User: The target is a metal-binding protein from Clostridia.

Target sequence: MSNEKTFPQLPDDSQLKEIGVYQYGFISTSDILFQDEVRRICESNGCGKYGKSWACPPAVGTVSECKERCLAYENGMVFTGKYELEDSFDVEGMQEGHKEFQQVSARLRGLLGNDFPYLLLSNEGCVHCETCTYPDAPCRMPGTLTPAVEGFGINVQRLSKTAKVRYINGPNTVTYFGMLLF

Starting minibinder: QPLIPMSEEDRAELLALAREYGKQLRALKSPKARERFEDDVIRGMPSSFAAAHLLALYQKIQQ

The predicted pose of the binder on its target:
């Protein structure tokens, strides 16, 4: 637990917990690890979202472009949601957790308002629409679109260690990650 | 290079998941059920990076 800096423009601990944040931690944006290998894994399209979502590559840009967007800000708040599953590979539960984490991200955006510049990234893939309009039309909900952290080429496991939050929270759970750059 | 080093704690937790993955995969009788399970796990993992690490660790267990 460190305490070096405080950020009065952000919600406090009780507000973050109330909206559903499990753990959070602060980092310098200069400590974010961007890796082409993360992008190459995303390009293998194991999750099915590559080239199919405004929240994912290639829509979000190259790793270099994503890095420049992040480095426009000085600070990051890494935040997580943790969800219980009926079993470690309960895919339906994972999907429900993913949707709930999108709501956590939306509630955070609501608390932040528009009083200062920030960039909000959330977990892999958008779950708002059954079929995304990318690439054929603009996003149906651009004000709520939150790009994927890993889609930016960011190594989330390393990010979790830098921010001192848990990457995996034990059996029968799933953990999703977001990051607020400010 | 396919794997990026993880902390000992994270690696241990992911190994436990890989063992459970293997157990559940082996319990399935048909090739189609196994293929569906494999696809569902990849899509359900929190990220493509996490899925890649799970599968790499599973393959090491098979050795």
């Amino acid at each position: 637990m460190s305490n070096e800096k405080t950020f009065p423009q952000l919600p406090d601990d009780s507000q973050l917990k109330e909206i559903g944040v499990y753990q959070y931690g602060f980092i310098s944006t200069s400590d974010i690890l961007f890796q082409d290998e993360v992008r190459r894994i995303c390009e293998s399209n194991g999750c099915g979202k590559y080239g199919k979502s405004w929240a994912c590559p290639p829509a979000v840009g190259t790793v270099s472009e994503c890095k420049e967007r992040c480095l426009a800000y000085e600070n990051g708040m890494v935040f997580t949601g943790k969800y219980e599953l009926e079993d470690s590979f309960d895919v339906e539960g994972m999907q429900e957790g993913h949707k709930e984490f999108q709501q956590v991200s939306a509630r955070l955006r609501g608390l932040l308002g528009n009083d200062f510049p920030y960039l909000l990234l959330s977990n892999e893939g958008c779950v708002h629409c059954e079929t995304c309009t990318y690439p054929d039309a603009p996003c149906r909900m651009p004000g709520t679109l939150t790009p994927a952290v890993e889609g930016f080429g960011i190594n989330v496991q390393r990010l979790s260690k830098t921010a001192k939050v848990r990457y995996i929270n034990g059996p029968n759970t799933v953990t999703y990650f977001g990051m607020l750059l400010f | 290079q396919p794997l990026i080093p993880m902390s000992e704690e994270d690696r241990a937790e992911l190994l436990a998941l890989a063992r459970e993955y293997g157990k559940q995969l082996r319990a399935l009788k048909s090739p189609k059920a196994r293929e569906r399970f494999e696809d569902d796990v990849i899509r359900g993992m929190p990220s493509s990076f996490a899925a890649a690490h799970l599968l790499a660790l599973y393959q090491k267990i098979q050795q």

Advisor: Every structure and effect described here comes from computational prediction, and none has been measured.

User: Suppose the first trial introduces Q24R and G44A into the binder. What happens to its binding?

Advisor: Probably little change at all is predicted, so the starting design remains the reference. In the binder's first helix, Q24 hydrogen-bonds to target D87, and R24 turns that into a salt bridge. In the second helix, G44 hardly reaches the target, while the methyl group of A44 rests against target V91 and M94. Both look chemically suitable, but binder M6 loses contact with target Y167, and together the changes bring no clear gain.

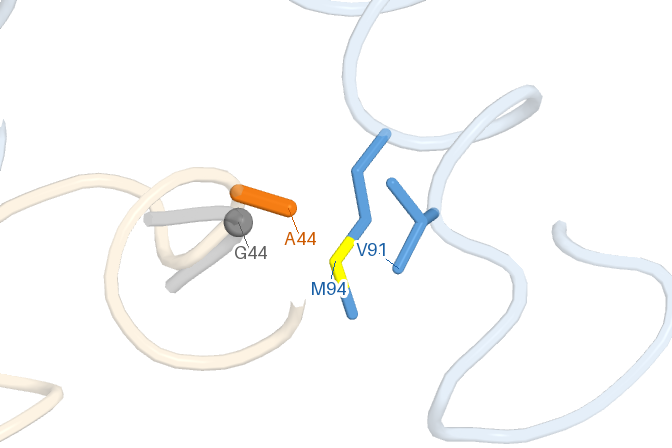
G44A beside target V91 and M94, with the old side chain in gray, the new one in orange and target residues in blue. The close-ups each come from a single predicted structure, whose polar contacts are dashed; the text goes by what most predictions agree on, which may be fewer bonds.

User: Would swapping the reference for the R43Y, S47N variant improve our hit?

Advisor: No, the prediction is a large setback, with no reliable bound pose. Binder R43, in the second helix, only grazes target G46 and C47. Binder S47, in the following loop, sits against target E124 and hydrogen-bonds to E150. Asparagine may be too large to reproduce that hydroxyl's bond, but the tyrosine could also be responsible.

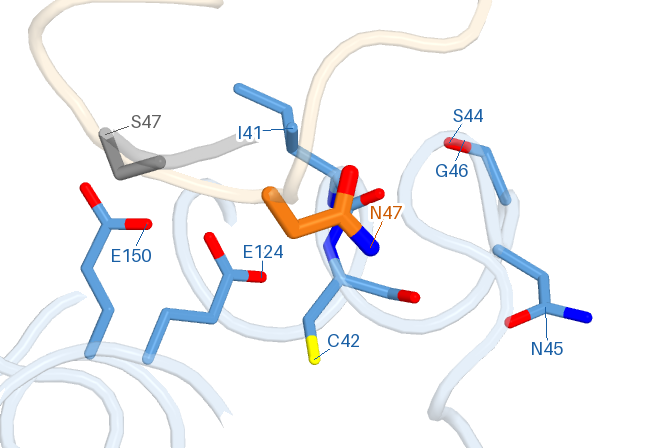
S47N laid onto the reference pose, near target E124 and E150.

User: Would P5R with E13V leave the binder binding any differently from the reference?

Advisor: Yes, far more weakly in the prediction, which cannot place the binder with confidence. Binder P5, in the opening loop, just brushes target Q157. Binder E13, in the first helix, forms a salt bridge with target R166, lies against I168 and hydrogen-bonds to the backbone of G170. Valine can make neither polar interaction, a plausible cause, though replacing the rigid proline may matter too.

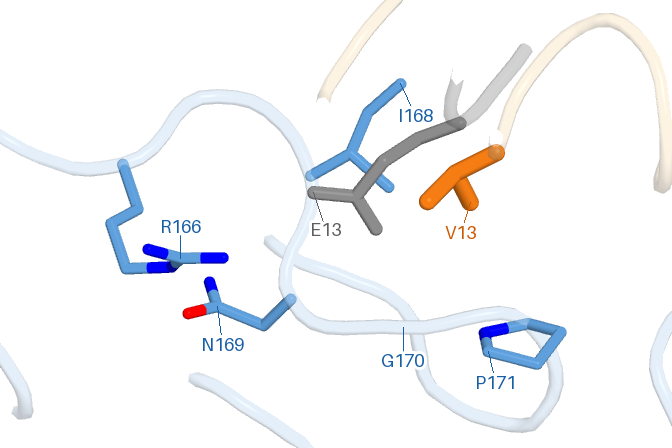
E13V with target R166, I168 and G170.

User: Is the I4F, G44A variant worth synthesizing if my goal is tighter binding?

Advisor: Yes, likely worth it: predicted binding improves, and this becomes the reference. In the binder's opening loop, I4 only skims the target, whereas the broader ring of F4 lies against target Q35. A44 again meets the hydrophobic target residues V91 and M94. Binder F49 also gains a backbone hydrogen bond to target E150 while losing contact with I41. Better surface packing may explain the gain, but neither substitution can be credited alone.

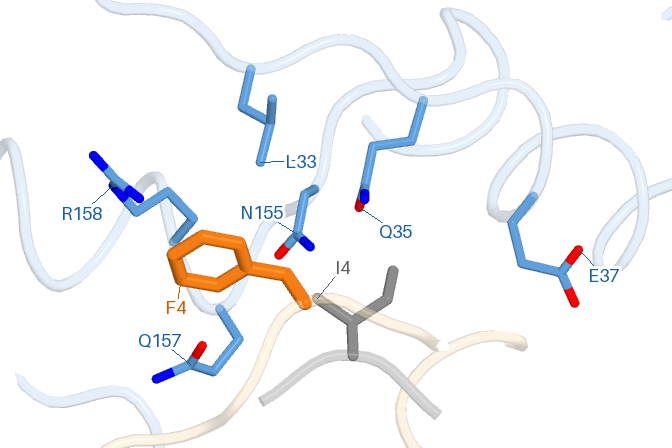
I4F near target L33, Q35 and N155.

User: Suppose F4R and A44N go into this new reference. What happens?

Advisor: Binding would probably weaken greatly, and no convincing complex is predicted. Arginine replaces the ring resting on target Q35 and brings a positive charge near target R158. Asparagine puts a larger, polar group where alanine touches target V91 and M94. Either mismatch could contribute.

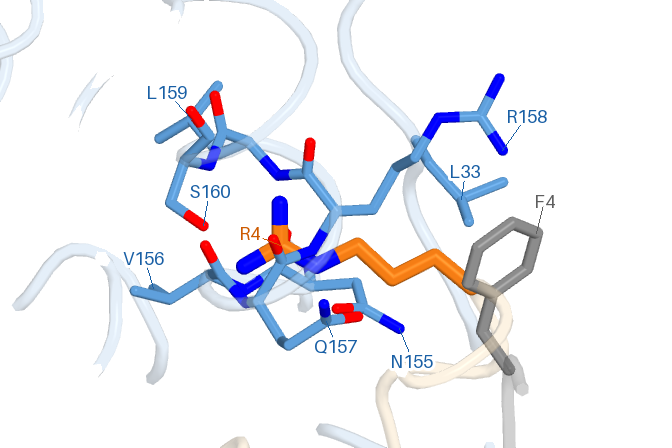
F4R laid onto the reference pose, near target L33, N155 and R158.

User: Would trading the reference for the S7D variant be an improvement?

Advisor: No, it is predicted to be a lateral change, so the reference stays. Binder S7, in the loop before the first helix, makes only glancing contact with target Q157 and K161. D7 forms a salt bridge with K161, and binder S48 picks up contact with target I41. The charges match, but a surface ion pair may gain little over leaving both groups in water.

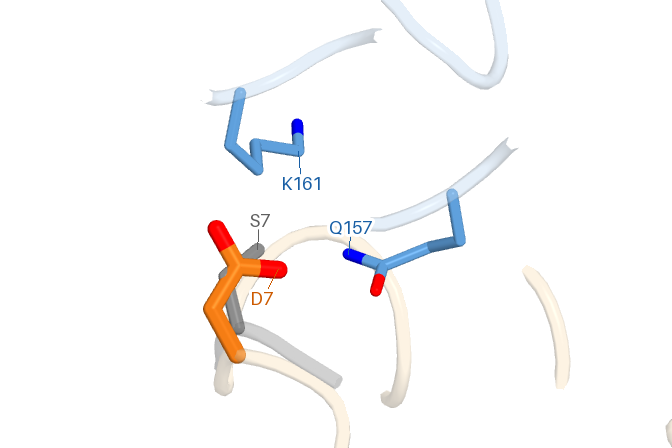
S7D with target Q157 and K161.

User: Would Q24E with S47I make the binder behave any differently?

Advisor: Yes, it is expected to bind much more weakly, with no dependable pose. In the reference, binder Q24 hydrogen-bonds to target D87 and touches F89, so glutamate would put one negative charge beside another. Isoleucine removes the hydroxyl that binder S47 offers target E150. Both variants that replace S47 fare badly, though each carries a second substitution.

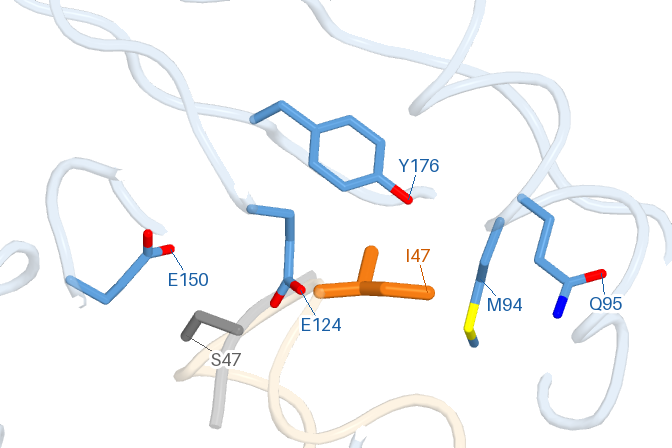
S47I near target E124, E150 and Y176.

User: Is Y21I worth making for tighter binding?

Advisor: No, it probably binds far worse, and the prediction no longer settles on a pose. Binder Y21, in the first helix, packs against target F89. This substitution stands alone, so the loss belongs to this position. Isoleucine is still hydrophobic, which suggests that the reach or flat aromatic face of tyrosine is what suits F89.

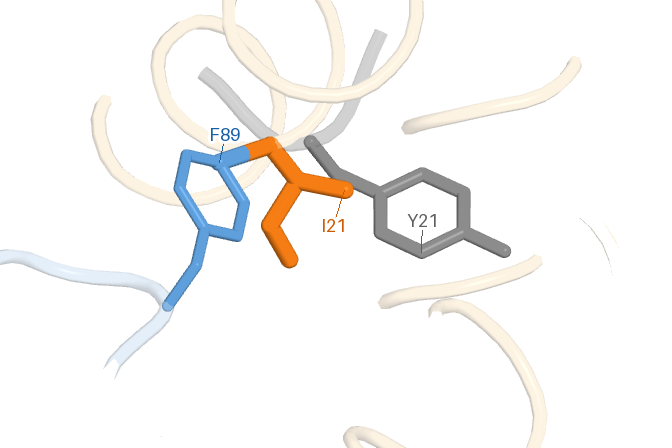
Y21I beside target F89.

User: Suppose we introduce L14I alone. What becomes of binding?

Advisor: It is predicted to weaken sharply. Binder L14, in the first helix, touches target I168, and I14 touches both I168 and Y167. Elsewhere, binder S48 gains contact with target I41, but binder M6 loses target Y167 and binder F49 loses its backbone hydrogen bond to target E150. The local contacts do not explain so large a drop. Isoleucine branches closer to the backbone and may disturb the helix or its packing within the binder.

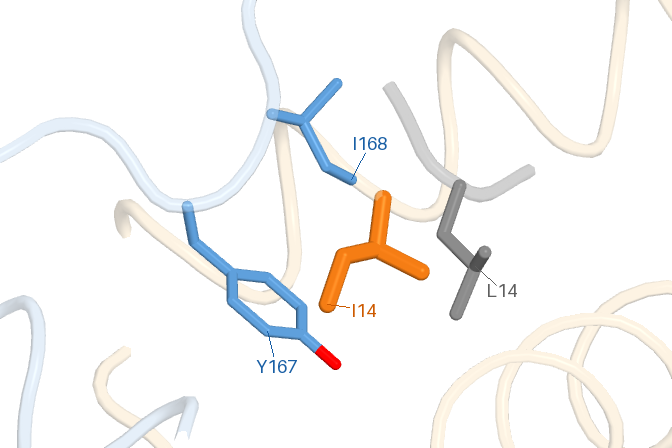
L14I with target Y167 and I168.

User: Would swapping the reference for the F4G variant improve the hit?

Advisor: No, the predicted move is sideways, and F4 is kept. Glycine gives up the contact with target Q35 and makes no lasting one of its own, while binder S48 gains contact with target I41. The ring therefore looks dispensable here. That hints at A44 as a source of the earlier gain, although A44 brings no clear benefit when paired with R24.

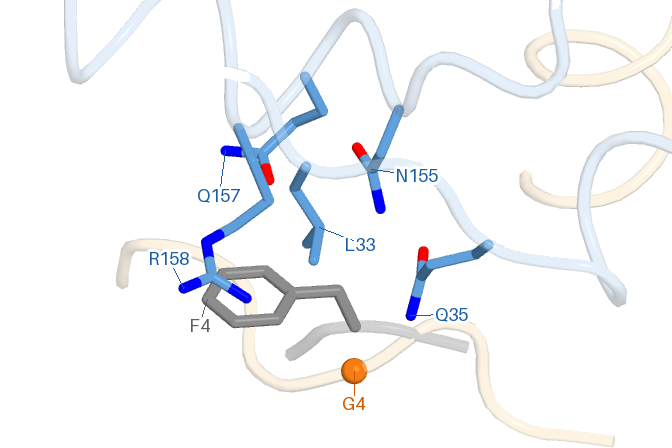
F4G near target L33, Q35 and N155.

User: Would A50L change how the binder holds the target?

Advisor: Yes, it is predicted to bind more strongly, and it becomes the reference. In the binder's third helix, A50 scarcely reaches target Y167, while the longer leucine packs against that aromatic ring. Binder F4 also gains contact with target N155. Some contacts disappear: binder E13's hydrogen bond to target G170, binder L14's contact with target I168, and binder D40's with target V91. Filling the space beside Y167 with a hydrophobic side chain appears to outweigh them.

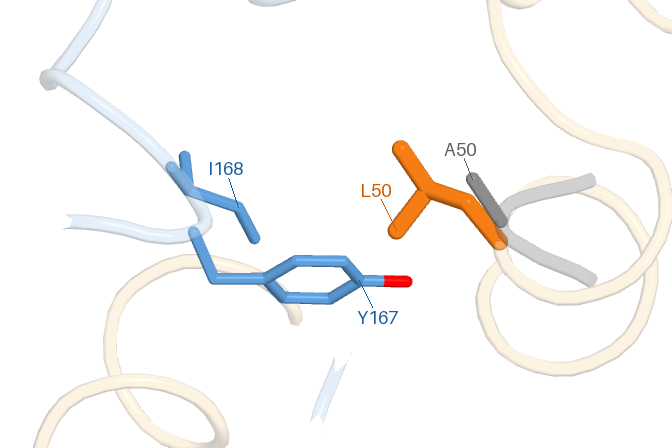
A50L with target Y167 and I168.

User: Is the Q24W, M45K variant worth synthesizing?

Advisor: No, it probably binds much worse, with no trustworthy pose predicted. Tryptophan replaces the binder glutamine that bonds to target D87 and touches F89, and it may be too bulky there. Binder M45, in the loop after the second helix, only lightly meets target M94 and E124, but a charged lysine could unsettle that loop. The two effects cannot be separated.

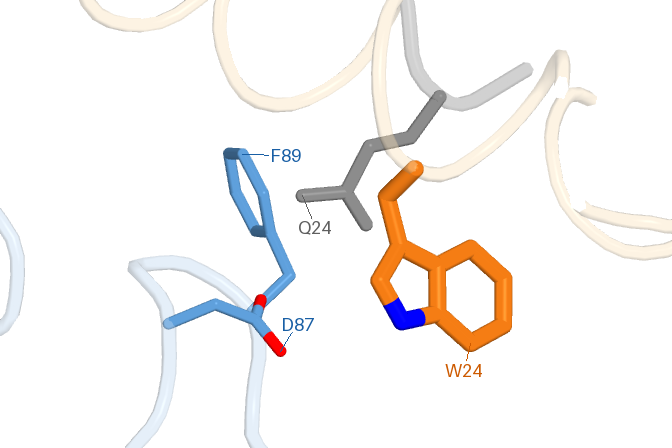
Q24W laid onto the reference pose, beside target D87 and F89.

User: Suppose S48H and F49E enter the binder's third helix. What happens to binding?

Advisor: It would probably weaken, according to the prediction. Binder S48 hydrogen-bonds to target E124 through its side chain and to E124 and E150 through its backbone. H48 touches more of the target and bonds to E150 and the backbone of C47, but loses the bonds to E124.

Binder F49 packs against target V38 and N155. E49 gains hydrogen bonds to target N155 and the backbone of V156 and Q157, yet gives up V38 and places a negative charge near E150. Binder S47 also loses its bond to that glutamate. The new polar contacts apparently fail to offset the lost packing and bonds and the likely repulsion, though neither substitution is tested alone.

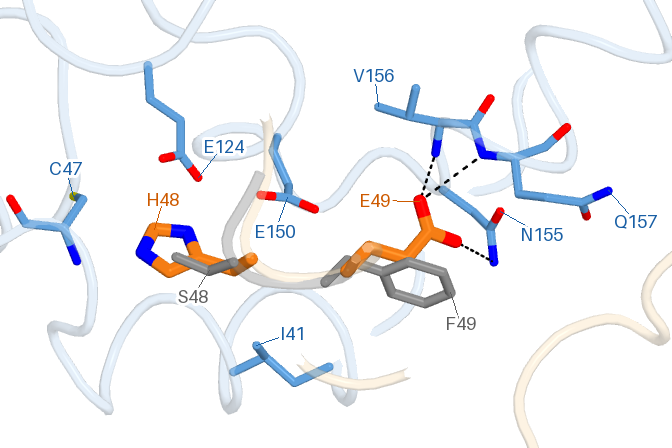
S48H and F49E with target C47, E124, E150, N155 and Q157.

User: Would replacing the reference with the L17E variant be a step forward?

Advisor: No, a setback is predicted. Binder L17, in the first helix, contacts both target F89 and I168. Glutamate trades those contacts for a hydrogen bond to target S88. Binder F4 also loses target Q35, and binder P46 loses its backbone bond to target N123. A charged group seems a poor replacement for leucine between two hydrophobic residues.

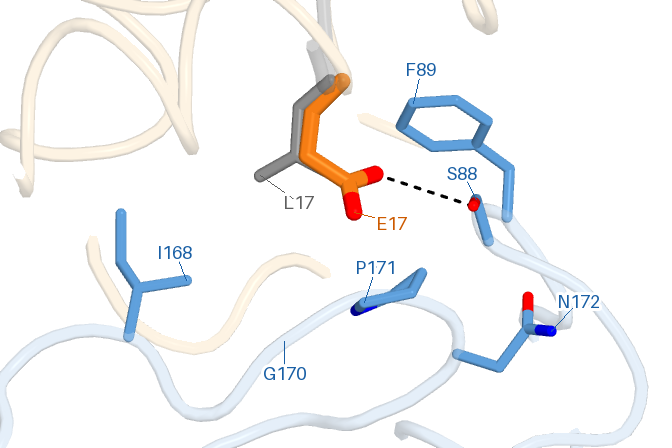
L17E with target S88, F89 and I168.

User: Would R43P with S48F bind any differently from the reference?

Advisor: Yes, much more weakly in the prediction, and the binder shifts position. Binder P43, like R43, only grazes target G46 and C47, but proline may distort the second helix. F48 packs against target I41, C42, C47 and E150 while losing serine's hydrogen bonds to E124. Binder F4 moves from target L33, Q35 and N155 to E37 and I41, and binder D10 gains a salt bridge with target R158. The bulky ring, the proline or both may force this rearrangement.

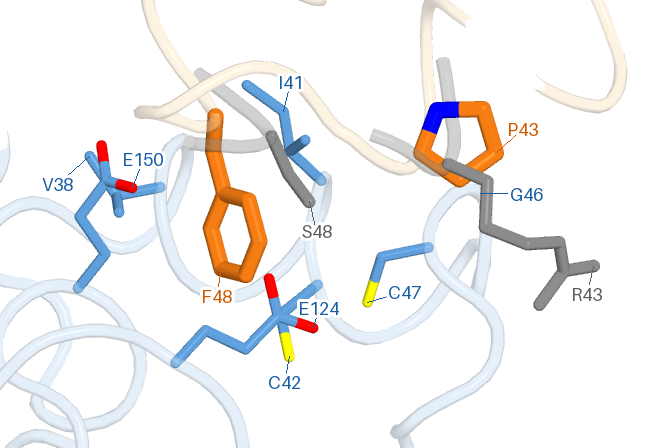
S48F and R43P with target I41, G46, C47, E124 and E150.

User: Which design comes out best, and what does this target want from a binder?

Advisor: The best carries I4F, G44A and A50L. It is predicted to bind far better than the starting design, with a confidently modelled interface.

Final sequence: QPLFPMSEEDRAELLALAREYGKQLRALKSPKARERFEDDVIRAMPSSFLAAHLLALYQKIQQ

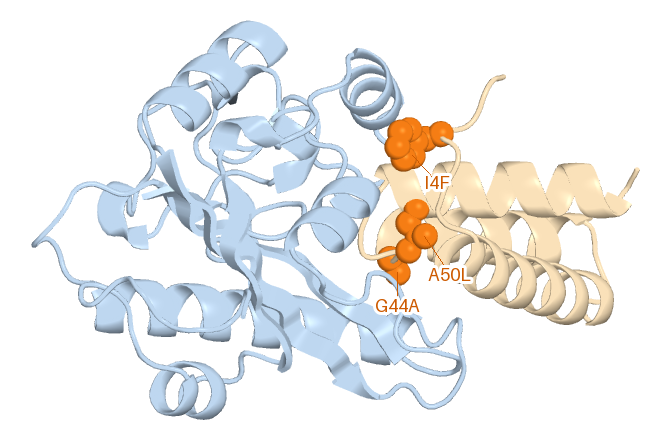
The whole final complex, with the target in pale blue, the binder in pale orange and side chains that differ from the start as orange spheres.

The predictions favor well-fitted hydrophobic packing. Target F89 is surrounded by binder residues including L17, Y21, F37, V41 and L54, and single substitutions support keeping leucine at 17 and an aromatic ring at 21. Leucine at binder position 50, against target Y167, gives the clearest individual gain, and leucine is strongly preferred over isoleucine at 14. With less certainty, the predictions favor a small nonpolar A44 against target V91 and M94, and F49 against target V38.

They also favor keeping the polar contacts: binder S47 and S48 with the acidic target pair E124 and E150, binder E13 with target R166, and binder Q24 with target D87, where arginine appears tolerated. This evidence comes from paired substitutions. Binder D10 meets target Q157 and K161 but is never varied, while binder positions 4 and 7 allow some latitude.

The predictions argue against putting charge into hydrophobic contacts and, more tentatively, against enlarging the two serines or placing acidic side chains beside target D87 or E150. An extra salt bridge or hydrogen bond does not by itself bring tighter predicted binding.